Antibody recognition of an acyl carrier protein from Cytophagales

The target is a Cytophagales acyl carrier protein: MIVTNKAIEKEVIRIISRTKEIKPTRLQAEARLSQDFGFDTLDLVDIILELEKNFGITIPDEVPINTVGDFIDYVASNTMRAAC

The starting antibody Fv, with each chain numbered sequentially: VH: EVKLHQSGAELVNPGASVKISCKAPGYISTSSWIEWVKQRPGHGLEWIGEIQPGRGETNYNEKFKDKATFTADTSSNTAYMQLSSLTSDDSAVYYCAKTWEMYWGQGTTVTVSS VL: DIELTQSPSSMYASLGERVTITCKASQDISEYLNWFQQKPGKSPKTLIYHADSLKDGVPSRFSGSGSGQDYSLIISSLEFEDMGIYYCLQQYSEPETFGGGTKLELK

All structures and binding outcomes here are computed predictions, untested by experiment.

The first step combines heavy E50I and light E31D. Assuming the binder acquires both, the complex is predicted to be far less stable. Heavy E50 forms salt bridges with target K23 and R26, which isoleucine cannot make, and light E31 pairs with target K10. The lost charge is a likely cause, though the variant cannot be placed reliably.

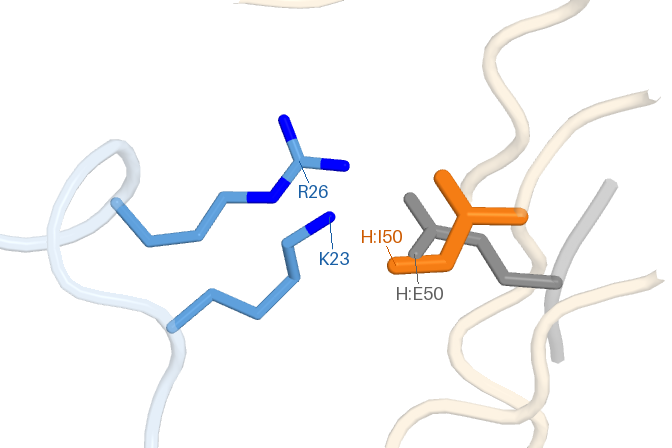
Heavy E50I is shown with target K23 and R26, the old side chain gray, the new one orange and the target residues blue. In every panel, a dashed line is a polar contact in that particular model; only those that persist from model to model count as bonds in the text.

Carrying heavy R55K, heavy W100F and light S30D, the binder is impaired in predicted binding relative to the start. Heavy R55 donates a hydrogen bond to the target F37 backbone, heavy W100 lies against target I22, K23 and P24, and light S30 has no steady partner. With the new geometry uncertain, no single replacement can be blamed.

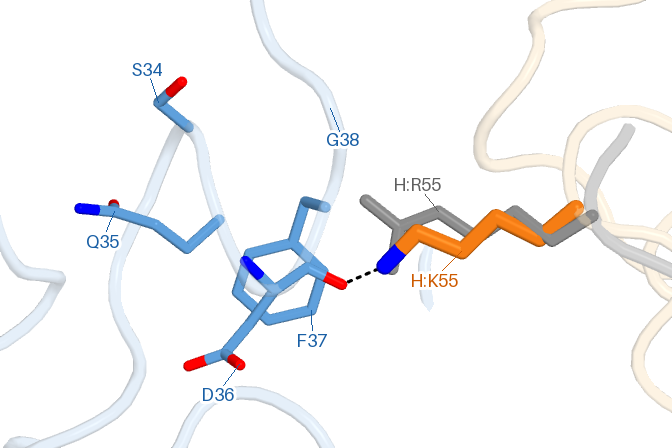
Heavy R55K is shown with target D36, F37 and G38.

Introducing light Y32L and E94Q is expected to lower binding. These remove a ring resting on target P24 and T25 and a charge paired with target R26. Either loss could matter, but no dependable structure emerges.

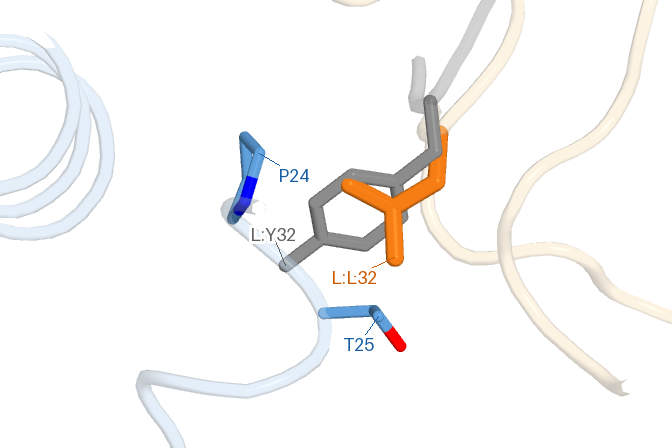
Light Y32L is shown with target P24 and T25.

The variant with heavy S29E and light D52E probably binds about as strongly, as modelled. Heavy E29 gains a salt bridge to target K20 but approaches the acidic target D43, so attraction and repulsion may cancel. Light E52 trades a bridge with target K10 for one with R14. The start remains the best design so far.

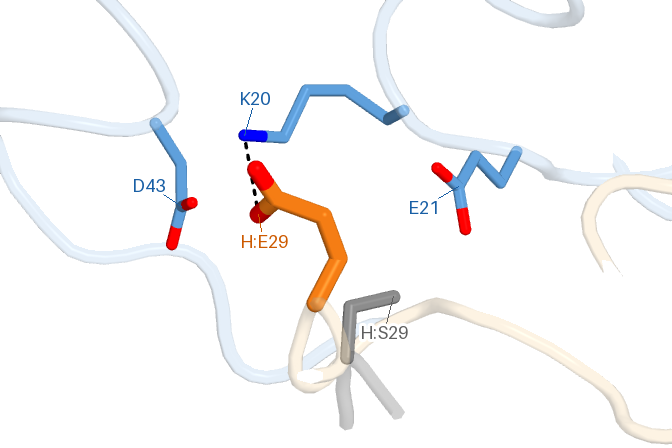
Heavy S29E is shown with target K20, E21 and D43.

In this model, heavy R55W with light E96P appears to leave the binder far worse at binding. The arginine's bond to target F37 and the glutamate's bridge to target K23 are both given up. Proline may also distort its loop, although the bound arrangement is unresolved.

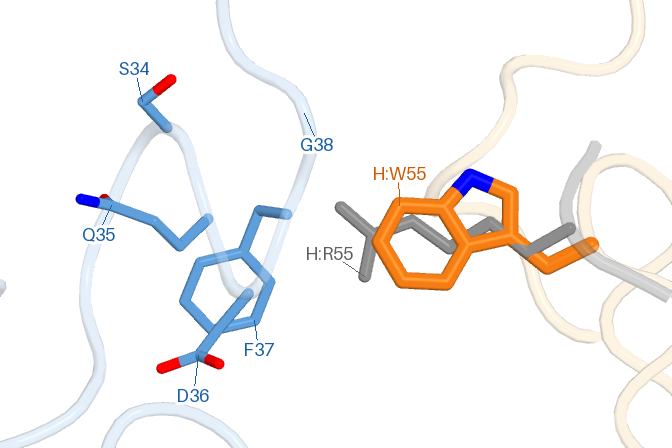
Heavy R55W is shown with target D36, F37 and G38.

Assuming the binder acquires heavy T99G and W100F, the computed complex is less stable. Heavy T99 only grazes target E21, while heavy W100 covers target I22 through P24. Glycine may loosen the loop just as the ring shrinks, but there is no reliable structure to confirm this.

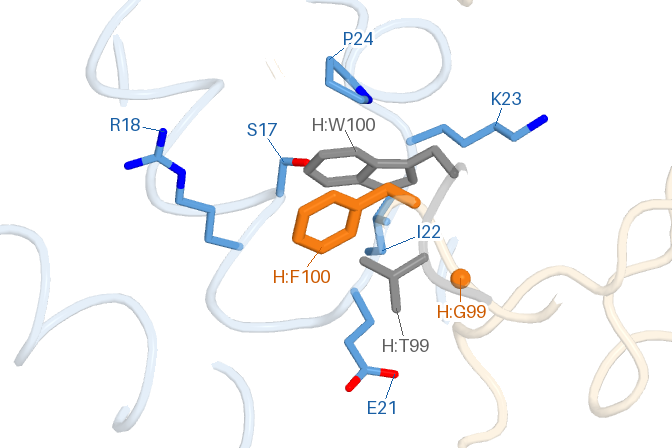
Heavy T99G and W100F are shown with target E21, I22, K23 and P24.

Carrying heavy S29F and light E94D, the binder is greatly improved in predicted binding. The shorter light D94 bridges both target K23 and R26, where glutamate reached only R26, and light Y32 and H50 now meet target R18. Bridges from heavy E35 to target K23 and from heavy K98 to target E21 are lost. Heavy F29 makes no steady contact, so the aspartate is the likelier contributor, though it is not tested alone. Both are carried forward.

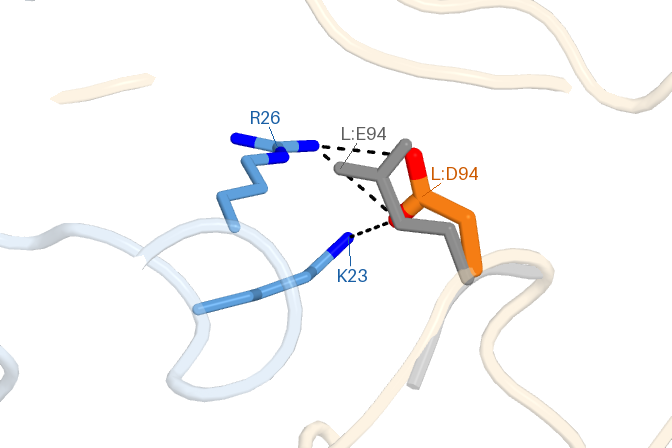
Light E94D is shown with target K23 and R26, the old binder laid onto the new pose.

Introducing light S30Y, E31V and D94Y is predicted to lower binding sharply against this new best design so far. Light S30 is peripheral, but light E31 by now pairs with target R14, and light D94 with target K23 and R26. Removing two acids from a basic surface plausibly explains why the variant finds no clear placement.

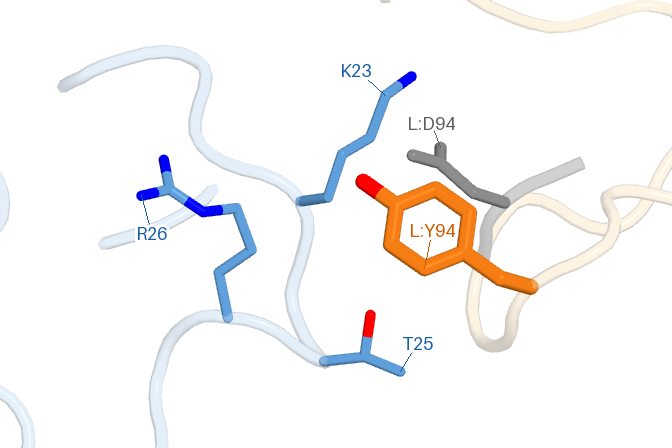
Light D94Y is shown with target K23, T25 and R26.

The variant with heavy W100E, light Y32F and light Y92S probably binds far less strongly, by this prediction. It loses the tryptophan against target E21 through K23, the hydroxyl that can bond to target S17, and the ring over target P24 and T25. The new glutamate might also repel target E21, though its position is uncertain.

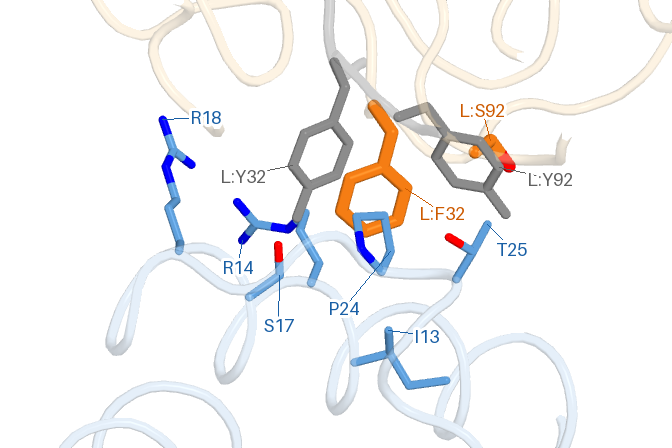
Light Y32F and Y92S are shown with target S17, R18, P24 and T25.

In this model, heavy S32E with light D94N appears to make binding far worse. The binder sits differently: heavy position 32 exchanges a hydrogen bond to target E21 for a salt bridge to R18, and light N94 scarcely reaches target K23 and R26. Asparagine is about the size of aspartate, which suggests that charge holds those contacts.

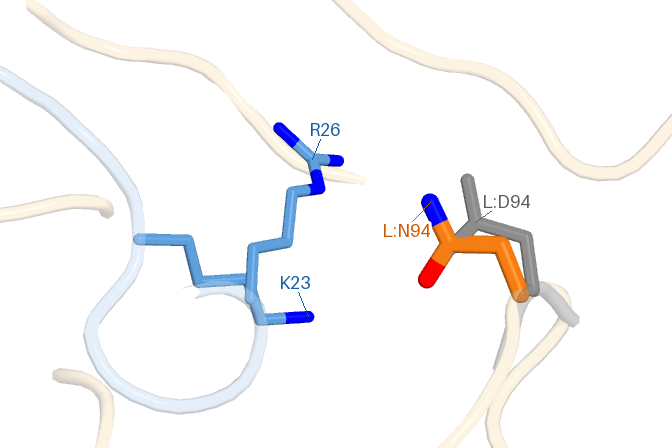
Light D94N is shown with target K23 and R26, the old binder laid onto the new pose.

Assuming the binder acquires light Y32M and E96D, the complex is expected to be less stable. Light D96 preserves the bridge to target K23. Methionine still touches target P24 but loses tyrosine's hydrogen bond to S17 and its contact with R18, which seems the greater cost.

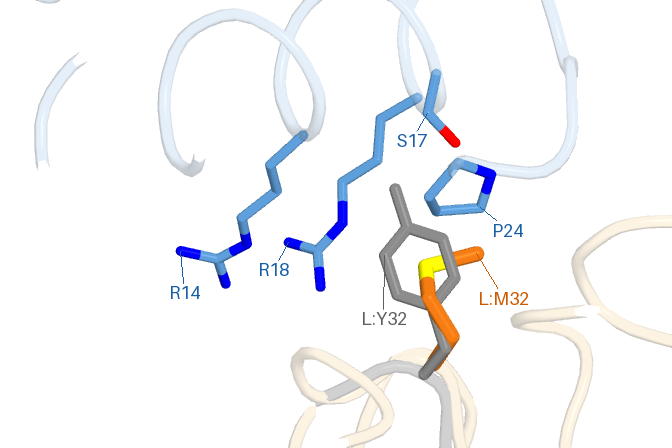
Light Y32M is shown with target S17, R18 and P24.

Carrying light D28L and Y32L, the binder is severely impaired in modelled binding. Leucine can reproduce neither the bridge from light D28 to target K10 nor the hydrogen bond from light Y32 to target S17. No trustworthy structure results, but both polar losses probably count.

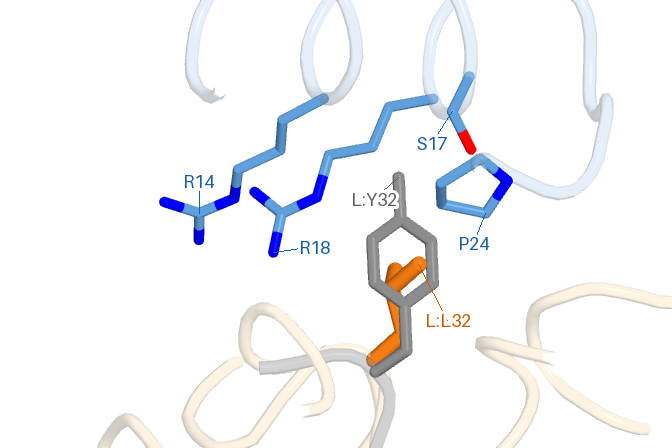
Light Y32L is shown with target S17, R18 and P24.

Introducing heavy S32L, light E31Y and light D94S is predicted to lower binding greatly. The old side chains supply a hydrogen bond to target E21 and salt bridges to target R14, K23 and R26. The new contacts cannot be assigned, but stripping away acids again looks costly.

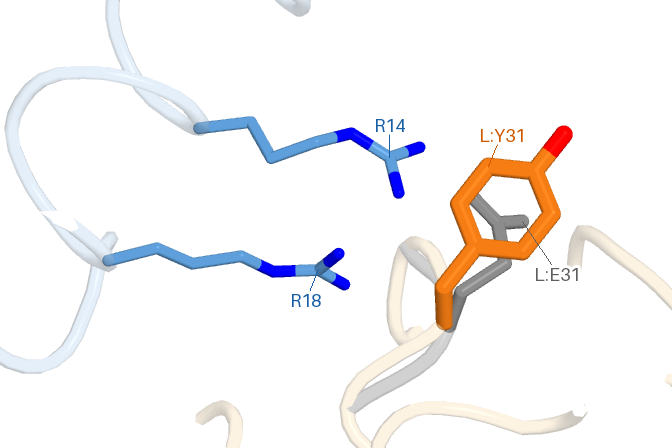
Light E31Y is shown with target R14 and R18, the variant laid onto the earlier design's pose.

The heavy S31T and S32E variant probably binds far less strongly, as computed. The binder shifts, with heavy T31 brushing target R18 and heavy E32 again bridging to it. Since light D94 is retained in this step, the recurring shift suggests that an acid at heavy 32 is pushed away from target E21.

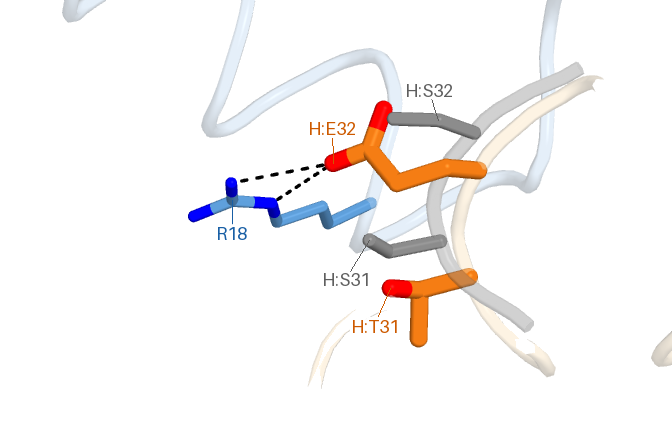
Heavy S31T and S32E are shown with target R18, the old binder laid onto the new pose.

In this model, heavy S31Y with E50W appears to leave the binder much worse at binding. Heavy S31 hardly meets the target, whereas heavy E50 pairs with target K23 and R26. Tryptophan removes that charge and may crowd the site, though the variant has no well-defined placement.

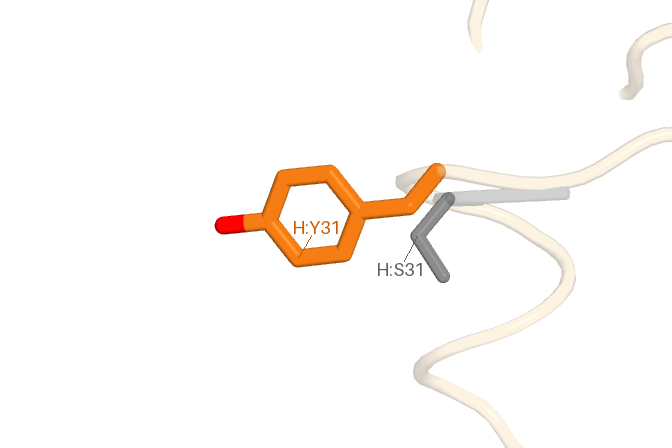
Heavy S31Y is shown with the variant laid onto the earlier design's pose, where no target residue is near enough to draw.

Assuming the binder acquires heavy E57L and T99R, the complex is predicted to be more stable. Leucine replaces an unengaged acid and makes a hydrophobic contact with target F37. Arginine lies along target E21 and bonds to its backbone, and heavy W33, R55 and N59 gain contacts with target E21, G38 and R26 respectively. Together these apparently outweigh the new arginine's nearness to target K23 and the lost bridge from heavy E50 to target R26. Both replacements are kept.

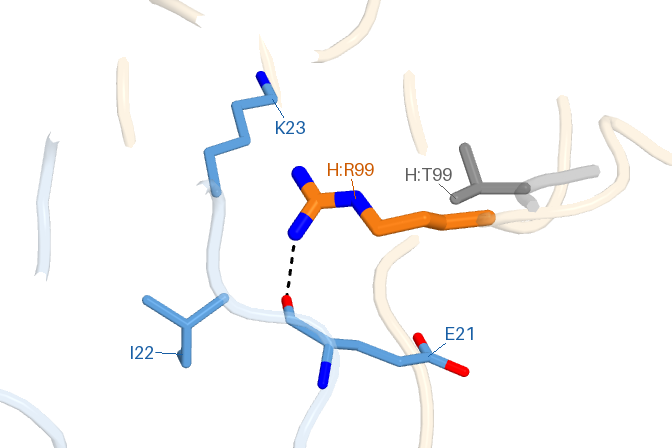
Heavy T99R is shown with target E21, I22 and K23.

Carrying heavy W33P and light E31Y, the binder is impaired in predicted binding relative to the best design so far. Proline still touches target E21 but, having no NH group, loses both hydrogen bonds that tryptophan makes there. Light E31 by now only skims target R18, and tyrosine finds no steady partner, so the heavy replacement is the likelier cause.

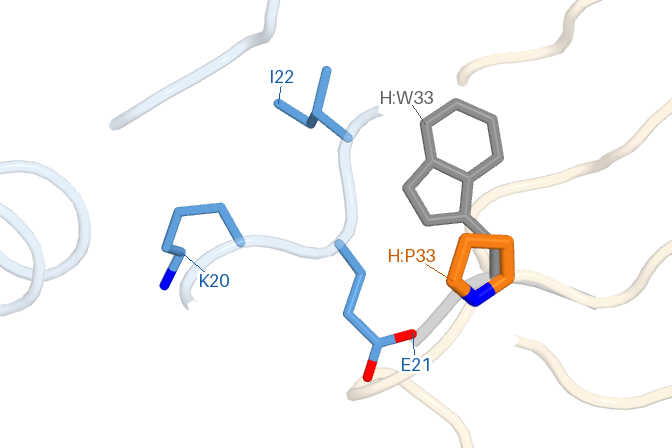
Heavy W33P is shown with target K20, E21 and I22.

Introducing heavy R55K, heavy W100F and light E96S is expected to raise binding. Heavy K55 keeps the bridge that arginine by now makes to target D43, bonds to the target G38 backbone and avoids arginine's close approach to target K20. Heavy F100 touches only target E21, and light S96 holds target K23 by a hydrogen bond instead of a salt bridge. Heavy E50 regains target R26, while heavy S32, W33 and N59 lose hydrogen bonds. Both heavy replacements appeared in earlier setbacks, so their value may depend on their surroundings. All three are kept.

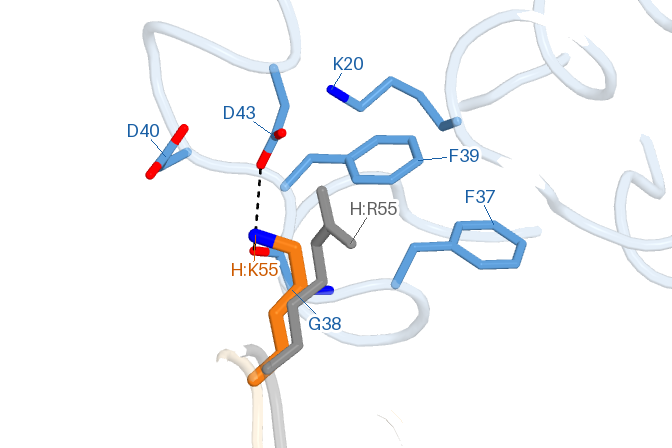
Heavy R55K is shown with target K20, G38 and D43.

The best design overall carries heavy S29F, R55K, E57L, T99R and W100F with light E94D and E96S. It has a confidently modelled interface and is predicted to bind far better than the start.

Its sequence is: VH: EVKLHQSGAELVNPGASVKISCKAPGYIFTSSWIEWVKQRPGHGLEWIGEIQPGKGLTNYNEKFKDKATFTADTSSNTAYMQLSSLTSDDSAVYYCAKRFEMYWGQGTTVTVSS VL: DIELTQSPSSMYASLGERVTITCKASQDISEYLNWFQQKPGKSPKTLIYHADSLKDGVPSRFSGSGSGQDYSLIISSLEFEDMGIYYCLQQYSDPSTFGGGTKLELK

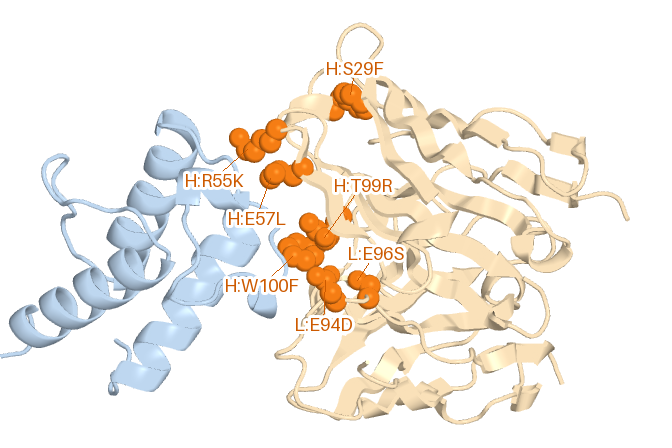
The final complex is shown with the target pale blue, the binder pale orange and the side chains that differ from the start as orange spheres.

The predictions favor acids facing target K23 and R26, namely aspartate at light 94 and glutamate at heavy 50, while serine can serve at light 96. They favor tyrosines at light 32 and 92 over target S17, R18, P24 and T25, and hydrogen-bond donors such as heavy W33 and R99 at the target E21 backbone, with an aromatic ring at heavy 100 alongside. A hydrophobic side chain at heavy 57 suits target F37, and a basic one at heavy 55 suits target D43. These preferences are inferred from replacements made in groups. The clearest things to avoid are neutralizing light 94 or heavy 50, replacing light Y32, and placing an acid at heavy 32, where a new salt bridge comes with a shifted binder and much weaker predicted binding.